# Fitting a minibinder to a ricin B lectin domain

How can a small helical protein grip a patch of loops and strands where charged side chains, nonpolar groups and backbone lie side by side? Burying nonpolar surface is generally favorable, but polar groups that lose their water need new partners. Here the problem is posed by a ricin B lectin domain-containing protein from Hypocreomycetidae.

Target sequence: MAKELGYRDDPSASSSTATYLASPPTYNSAPPDYEELSSRTVTVRKSVLCPDATFIIQHRDTGRIVTLVDGELRLCEGYSSRGGFHWQCVTKDRWLGFRNAVSGTYIGHNDKKKFIANVRHHQSNEHFLERLNQKGSYEVLVKHGNDLRSMAIGSDGTSLVETKDEGDLWDFIKV

Starting minibinder, 65 residues: MLTKEESYLKGVQAMELLYKKDPELHEKVAKKYKDKGDFEKSVKIFKEFGVKLYLENGKAKIKIK

Every structure and effect on binding described here comes from computation, none from experiment. Each variant is made from, and compared with, the best design so far. Initially that is the starting design, which cannot be placed reliably on the target.

## 1. K36Y

What happens when the binder's loop residue K36, which has no established contacts, becomes tyrosine?

Prediction: The variant underperforms in silico. Its placement is also uncertain, so contacts offer no explanation.

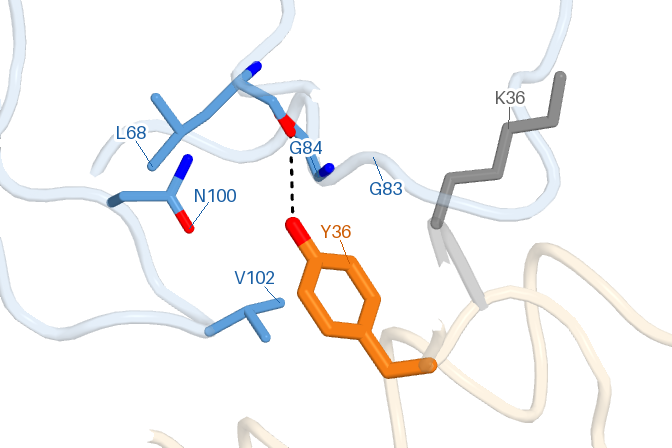
K36Y near target L68, G83 and V102, with the old binder laid onto the new pose; the old side chain is gray, the new one orange and target residues blue. These views use one predicted model apiece and draw its polar contacts as dashes; the text follows the consensus of the predictions, so the two can differ.

## 2. E27V/K36L

Neither E27 in the binder's second helix nor loop residue K36 has a defined partner. What if both turn nonpolar?

Prediction: This is a poorer predicted binder, still lacking a dependable pose to interpret.

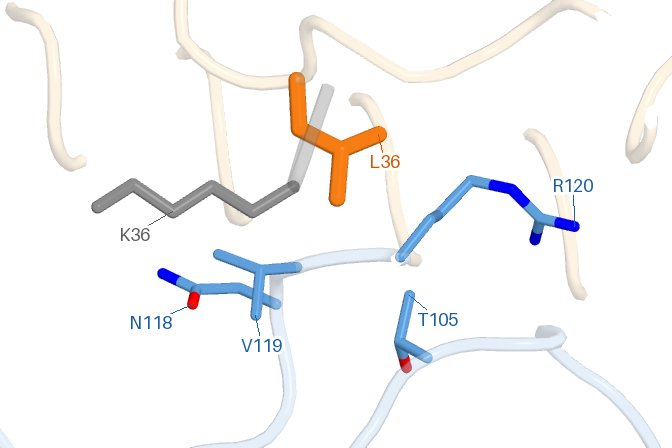
K36L near target T105, V119 and R120, with the old binder laid onto the new pose.

## 3. V12D/K34E

How does the binder fare with acids replacing V12 in its first helix and K34 in its loop, whose contacts are unknown?

Prediction: The pair is expected to reduce affinity. Docking remains unresolved, and the starting design stays.

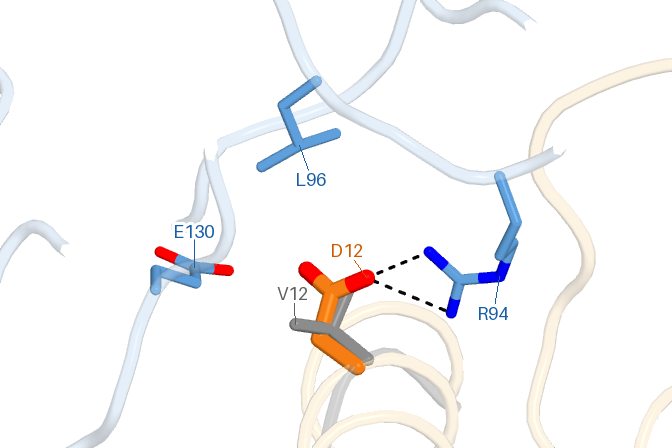
V12D near target R94, L96 and E130, with the old binder laid onto the new pose.

## 4. K34R

What if binder K34, still without an assigned partner, keeps its positive charge as arginine?

Prediction: The modelled interface improves, making this the best design so far. A credible pose emerges, with R34 just grazing target D70 and G71. Arginine may suit the nearby acid, but so light a contact does not fully explain the gain.

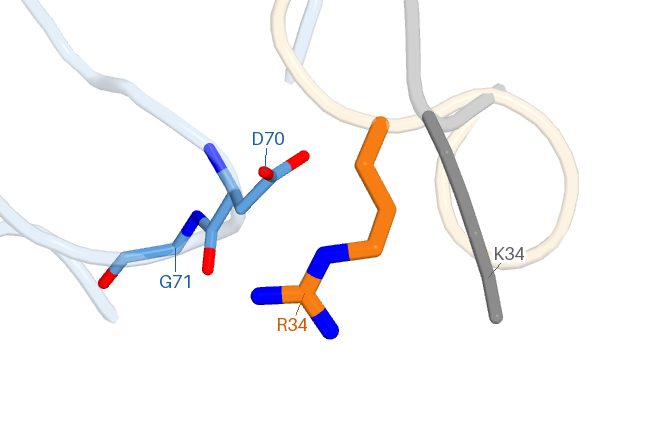
K34R beside target D70 and G71, with the old binder laid onto the new pose.

## 5. E5L/L9K

In the binder's first helix, E5 has no lasting target contact and L9 brushes target H86. What comes of making the first nonpolar and the second positive?

Prediction: The variant is expected to be a weaker binder. L5 only skims target P32 and Y34, and K9 skims target P31, so neither seems to find a useful partner.

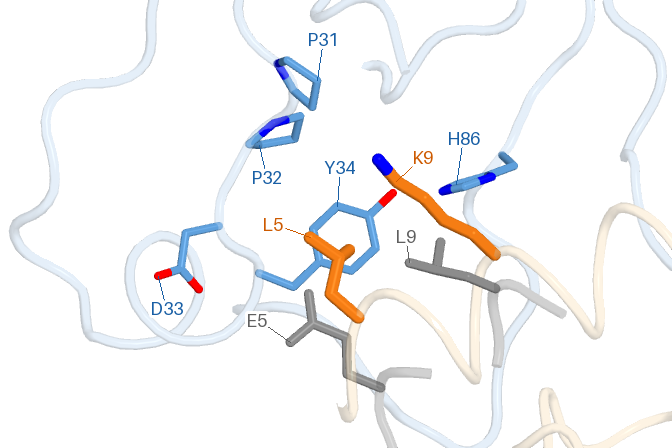
E5L/L9K with target P31, P32, Y34 and H86.

## 6. E27L/D35E

Binder E27 rests against target R120 and forms a salt bridge with it. Binder loop residue D35 lies against target L68 and the like-charged D70, hydrogen-bonds to the backbone of target D70 and G71, and pairs backbone to backbone with target G84. What if E27 loses its charge and D35 lengthens?

Prediction: The design underperforms in silico, and its pose becomes uncertain. A lost salt bridge or a displaced carboxylate could be responsible.

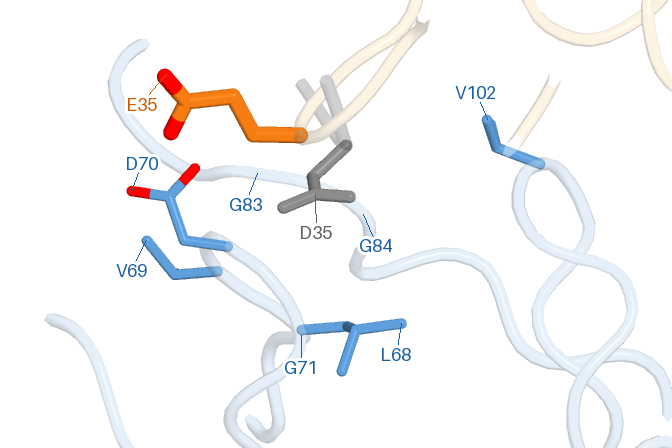
D35E among target L68, D70, G71 and G84.

## 7. V12D/E16I

Binder V12 lightly meets target H86, A101 and V102, while binder E16 leans on A101. What follows if the acidic and nonpolar positions trade places?

Prediction: A much weaker binder is expected, with no reliable placement. Aspartate may be costly to bury beside nonpolar groups, though isoleucine could also contribute.

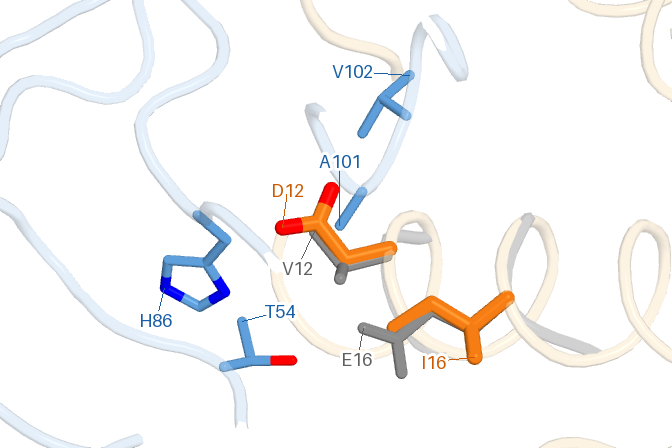
V12D/E16I near target H86, A101 and V102, with the variant laid onto the earlier pose.

## 8. E27V/D35Q

What is the effect of neutralizing both binder E27, the partner of target R120, and binder D35, which bonds to the backbone of target D70 and G71?

Prediction: These substitutions are expected to reduce affinity sharply, and no clear pose survives. Any relief of repulsion from target D70 apparently fails to offset what the two acids provide together.

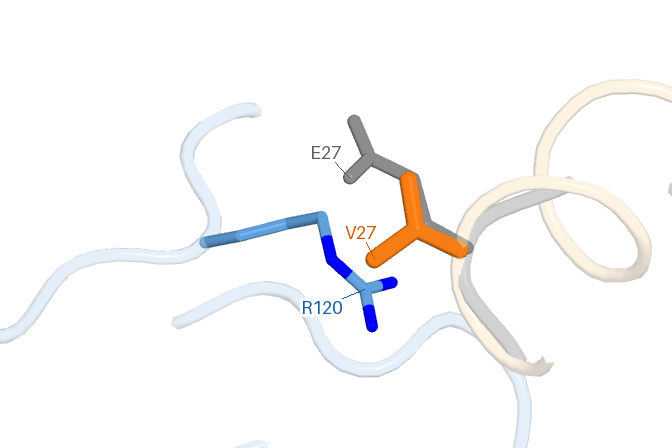
E27V beside target R120, with the variant laid onto the earlier pose.

## 9. E5L

Binder E5 makes no persistent target contact. What does leucine do here on its own?

Prediction: The modelled interface deteriorates. L5 settles against target Y34, but the binder shifts and its P23 backbone loses a hydrogen bond to target R120. The new nonpolar contact may come at the expense of the existing fit.

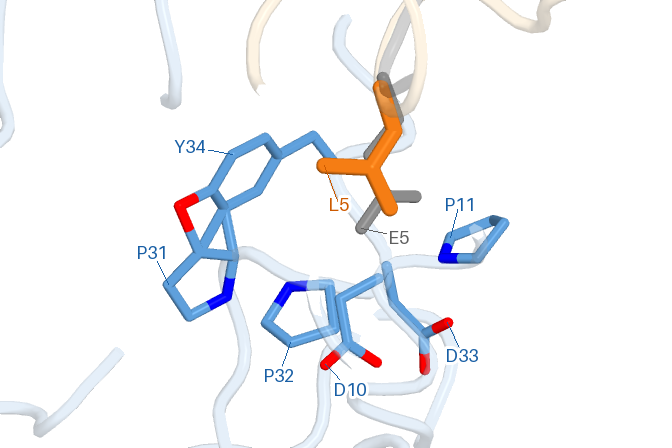
E5L near target P31, P32 and Y34, with the old binder laid onto the new pose.

## 10. H26Y/G37N

H26, in the binder's second helix, hydrogen-bonds to target R120 and the backbone of target V102, which binder loop residue G37 just reaches. How do larger residues fare?

Prediction: This is a far poorer predicted binder, of uncertain orientation. Tyrosine probably cannot reproduce histidine's bonding geometry, and losing glycine may also constrain the loop.

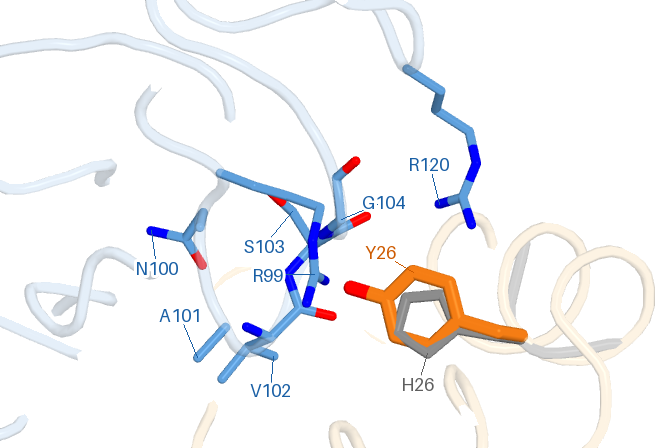
H26Y near target R99, V102 and R120, with the variant laid onto the earlier pose.

## 11. Y33V/K36M

Y33 in the binder's second helix sits against target V102, and binder K36 against target R82. What if the ring gives way to valine and the lysine to methionine?

Prediction: The variant outperforms in silico, and both substitutions join K34R in the best design so far. V33 only grazes target V102, while M36 lies along target S81, R82 and G83. A flexible, neutral chain plausibly suits the arginine better than another positive charge, but neither substitution is tested alone.

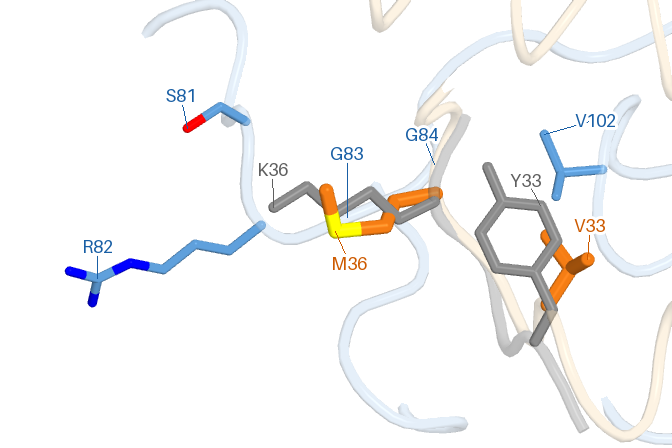
Y33V/K36M with target S81, R82, G83 and V102.

## 12. E27D

Binder E27 still rests against target R120. Does it matter if the acid is one carbon shorter?

Prediction: The modelled interface deteriorates greatly. D27 forms a salt bridge with target R99 instead. Binder H26 also turns to R99, giving up target R120 and the V102 backbone, and binder Y19 loses its hydrogen bond to R99. Glutamate's length seems to keep this network in register.

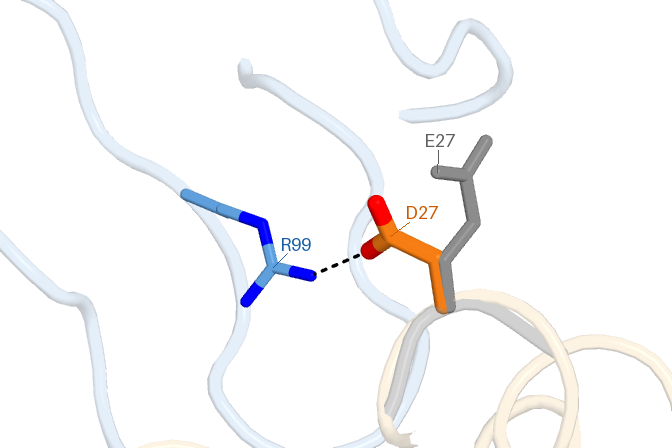
E27D beside target R99, with the old binder laid onto the new pose.

## 13. E16M/Y19F

In the binder's first helix, E16 contacts target A101, while Y19 lies against target R99 and hydrogen-bonds to it. What happens when both lose their polar tips?

Prediction: Affinity is expected to fall steeply, and the pose is no longer trustworthy. The missing tyrosine hydroxyl is a plausible cause, although this pair does not isolate it.

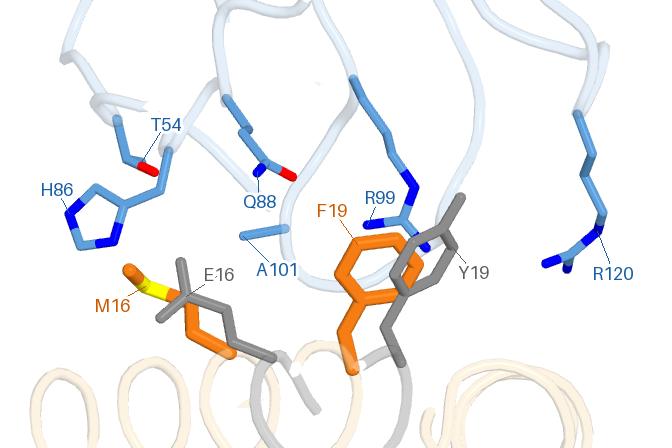
E16M/Y19F with target T54, R99, A101 and R120.

## 14. E27R/D35P

Binder E27 meets target R120, and binder D35 bonds to the backbone of target D70, G71 and G84. What do arginine and proline do in their places?

Prediction: The variant underperforms badly in silico and cannot be placed with confidence. R27 may repel target R120, while proline lacks both a carboxylate and a backbone NH.

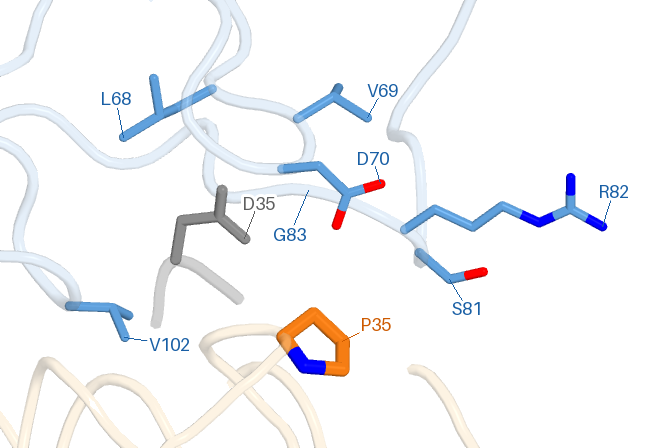
D35P near target L68, D70 and G83, with the variant laid onto the earlier pose.

## 15. V12A/M15I

Binder V12 now nestles against target H86 and V102, and its helix neighbor M15 also meets V102. What if both stay nonpolar but change shape?

Prediction: The result is a much poorer predicted binder with no settled pose. Alanine may leave a gap, and branched isoleucine may not fit where methionine bends.

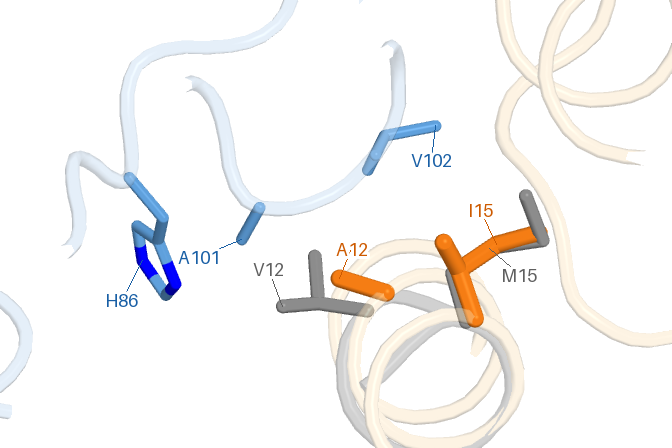
V12A/M15I near target H86, A101 and V102, with the variant laid onto the earlier pose.

## 16. E16M/P23E

Binder E16 leans on target A101, and P23 in the binder's second helix brushes target R120. How do methionine and glutamate compare?

Prediction: This variant is expected to be a much stronger binder and becomes the best design so far. M16 keeps the contact with target A101, E23 only skims target R120, and binder Y8 gains a hydrogen bond to target H86. Methionine may suit alanine's methyl group, and glutamate may complement the arginine's charge, but their shares are unknown. Since E16M is tolerated here, Y19F is the likelier liability in variant 13.

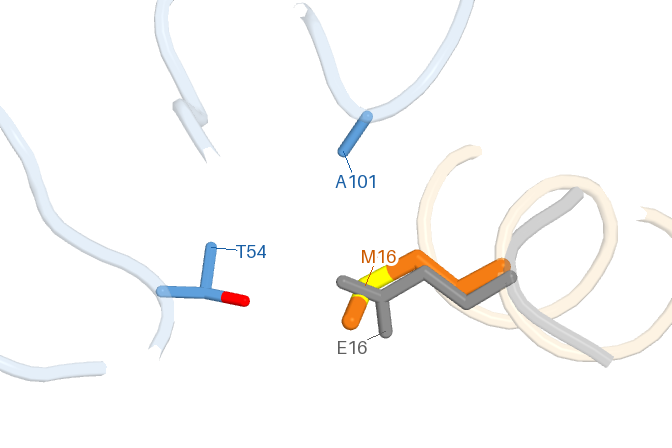
E16M beside target T54 and A101.

## 17. M15V/M36W

Binder M15 contacts target V102, and binder M36 lies on target R82 and G83. What if the first shrinks and the second grows?

Prediction: The pair is expected to reduce affinity greatly, leaving the placement unclear. Valine may fall short of its partner, or rigid tryptophan may crowd the target loop.

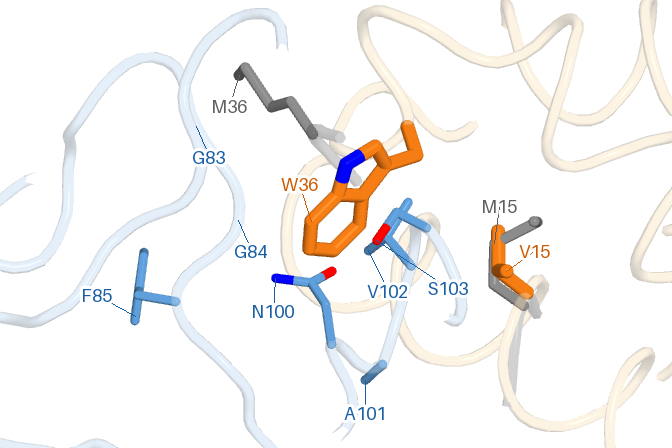
M15V/M36W near target G83, G84 and V102, with the variant laid onto the earlier pose.

## 18. E23D/H26Y

Binder E23 grazes target R120, while binder H26 bonds to that arginine and the target's V102 backbone. What comes of a shorter acid and a larger ring?

Prediction: A far weaker binder is expected, without a dependable pose. Both variants containing H26Y fare badly, which points to the histidine's bonds without proving their role.

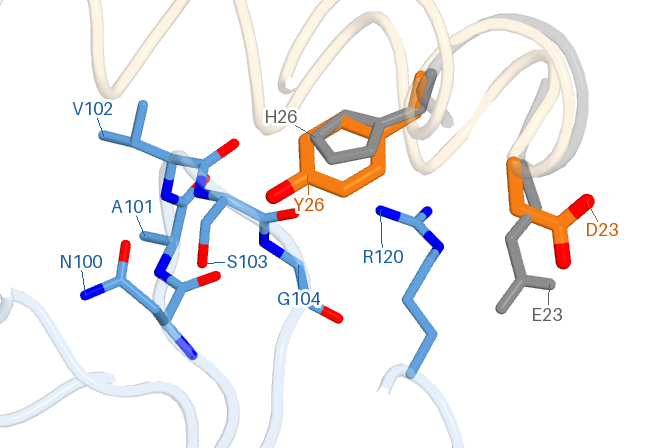
E23D/H26Y near target V102, S103 and R120, with the variant laid onto the earlier pose.

## What does this target want from a binder?

The overall best is variant 16, carrying E16M/P23E/Y33V/K34R/K36M. It is a far better predicted binder than the start, with a confidently modelled interface.

Final sequence: MLTKEESYLKGVQAMMLLYKKDEELHEKVAKKVRDMGDFEKSVKIFKEFGVKLYLENGKAKIKIK

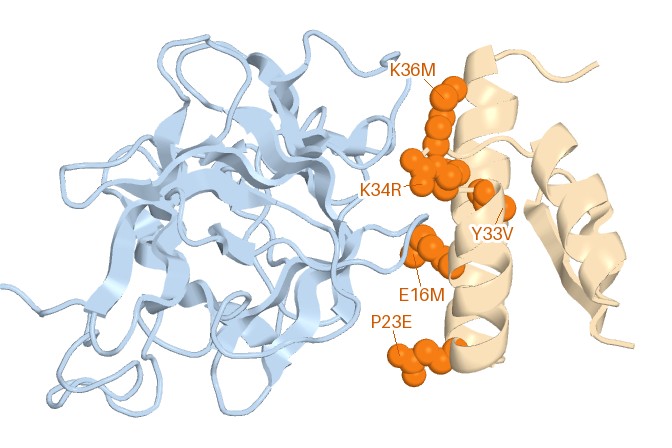
The whole final complex, with the target pale blue, the binder pale orange and side chains that differ from the start as orange spheres.

The predictions favor a nonpolar face on the binder's first helix, with V12, M15 and M16 against target H86, V102 and A101, respectively. Tyrosines that both pack and hydrogen-bond flank it: binder Y8 at target H86 and the F85 backbone, and binder Y19 at target R99.

On the binder's second helix, they favor histidine at 26 to link target R120 with the V102 backbone, and glutamate at 27 to reach R120, while the small A30 sits against target S103. In the binder's loop, they favor arginine at 34, aspartate at 35 for its backbone bonds despite nearby target D70, and methionine at 36 along target R82 and G83, tested only together with binder V33.

They argue against shortening binder E27 or placing leucine at binder position 5, since each gains a contact while disturbing others. Less certainly, because the substitutions come in pairs, they disfavor a charged or smaller residue at binder position 12, branching at 15, loss of the hydroxyl at 19, tyrosine at 26, replacement of D35, and aromatic bulk at 36.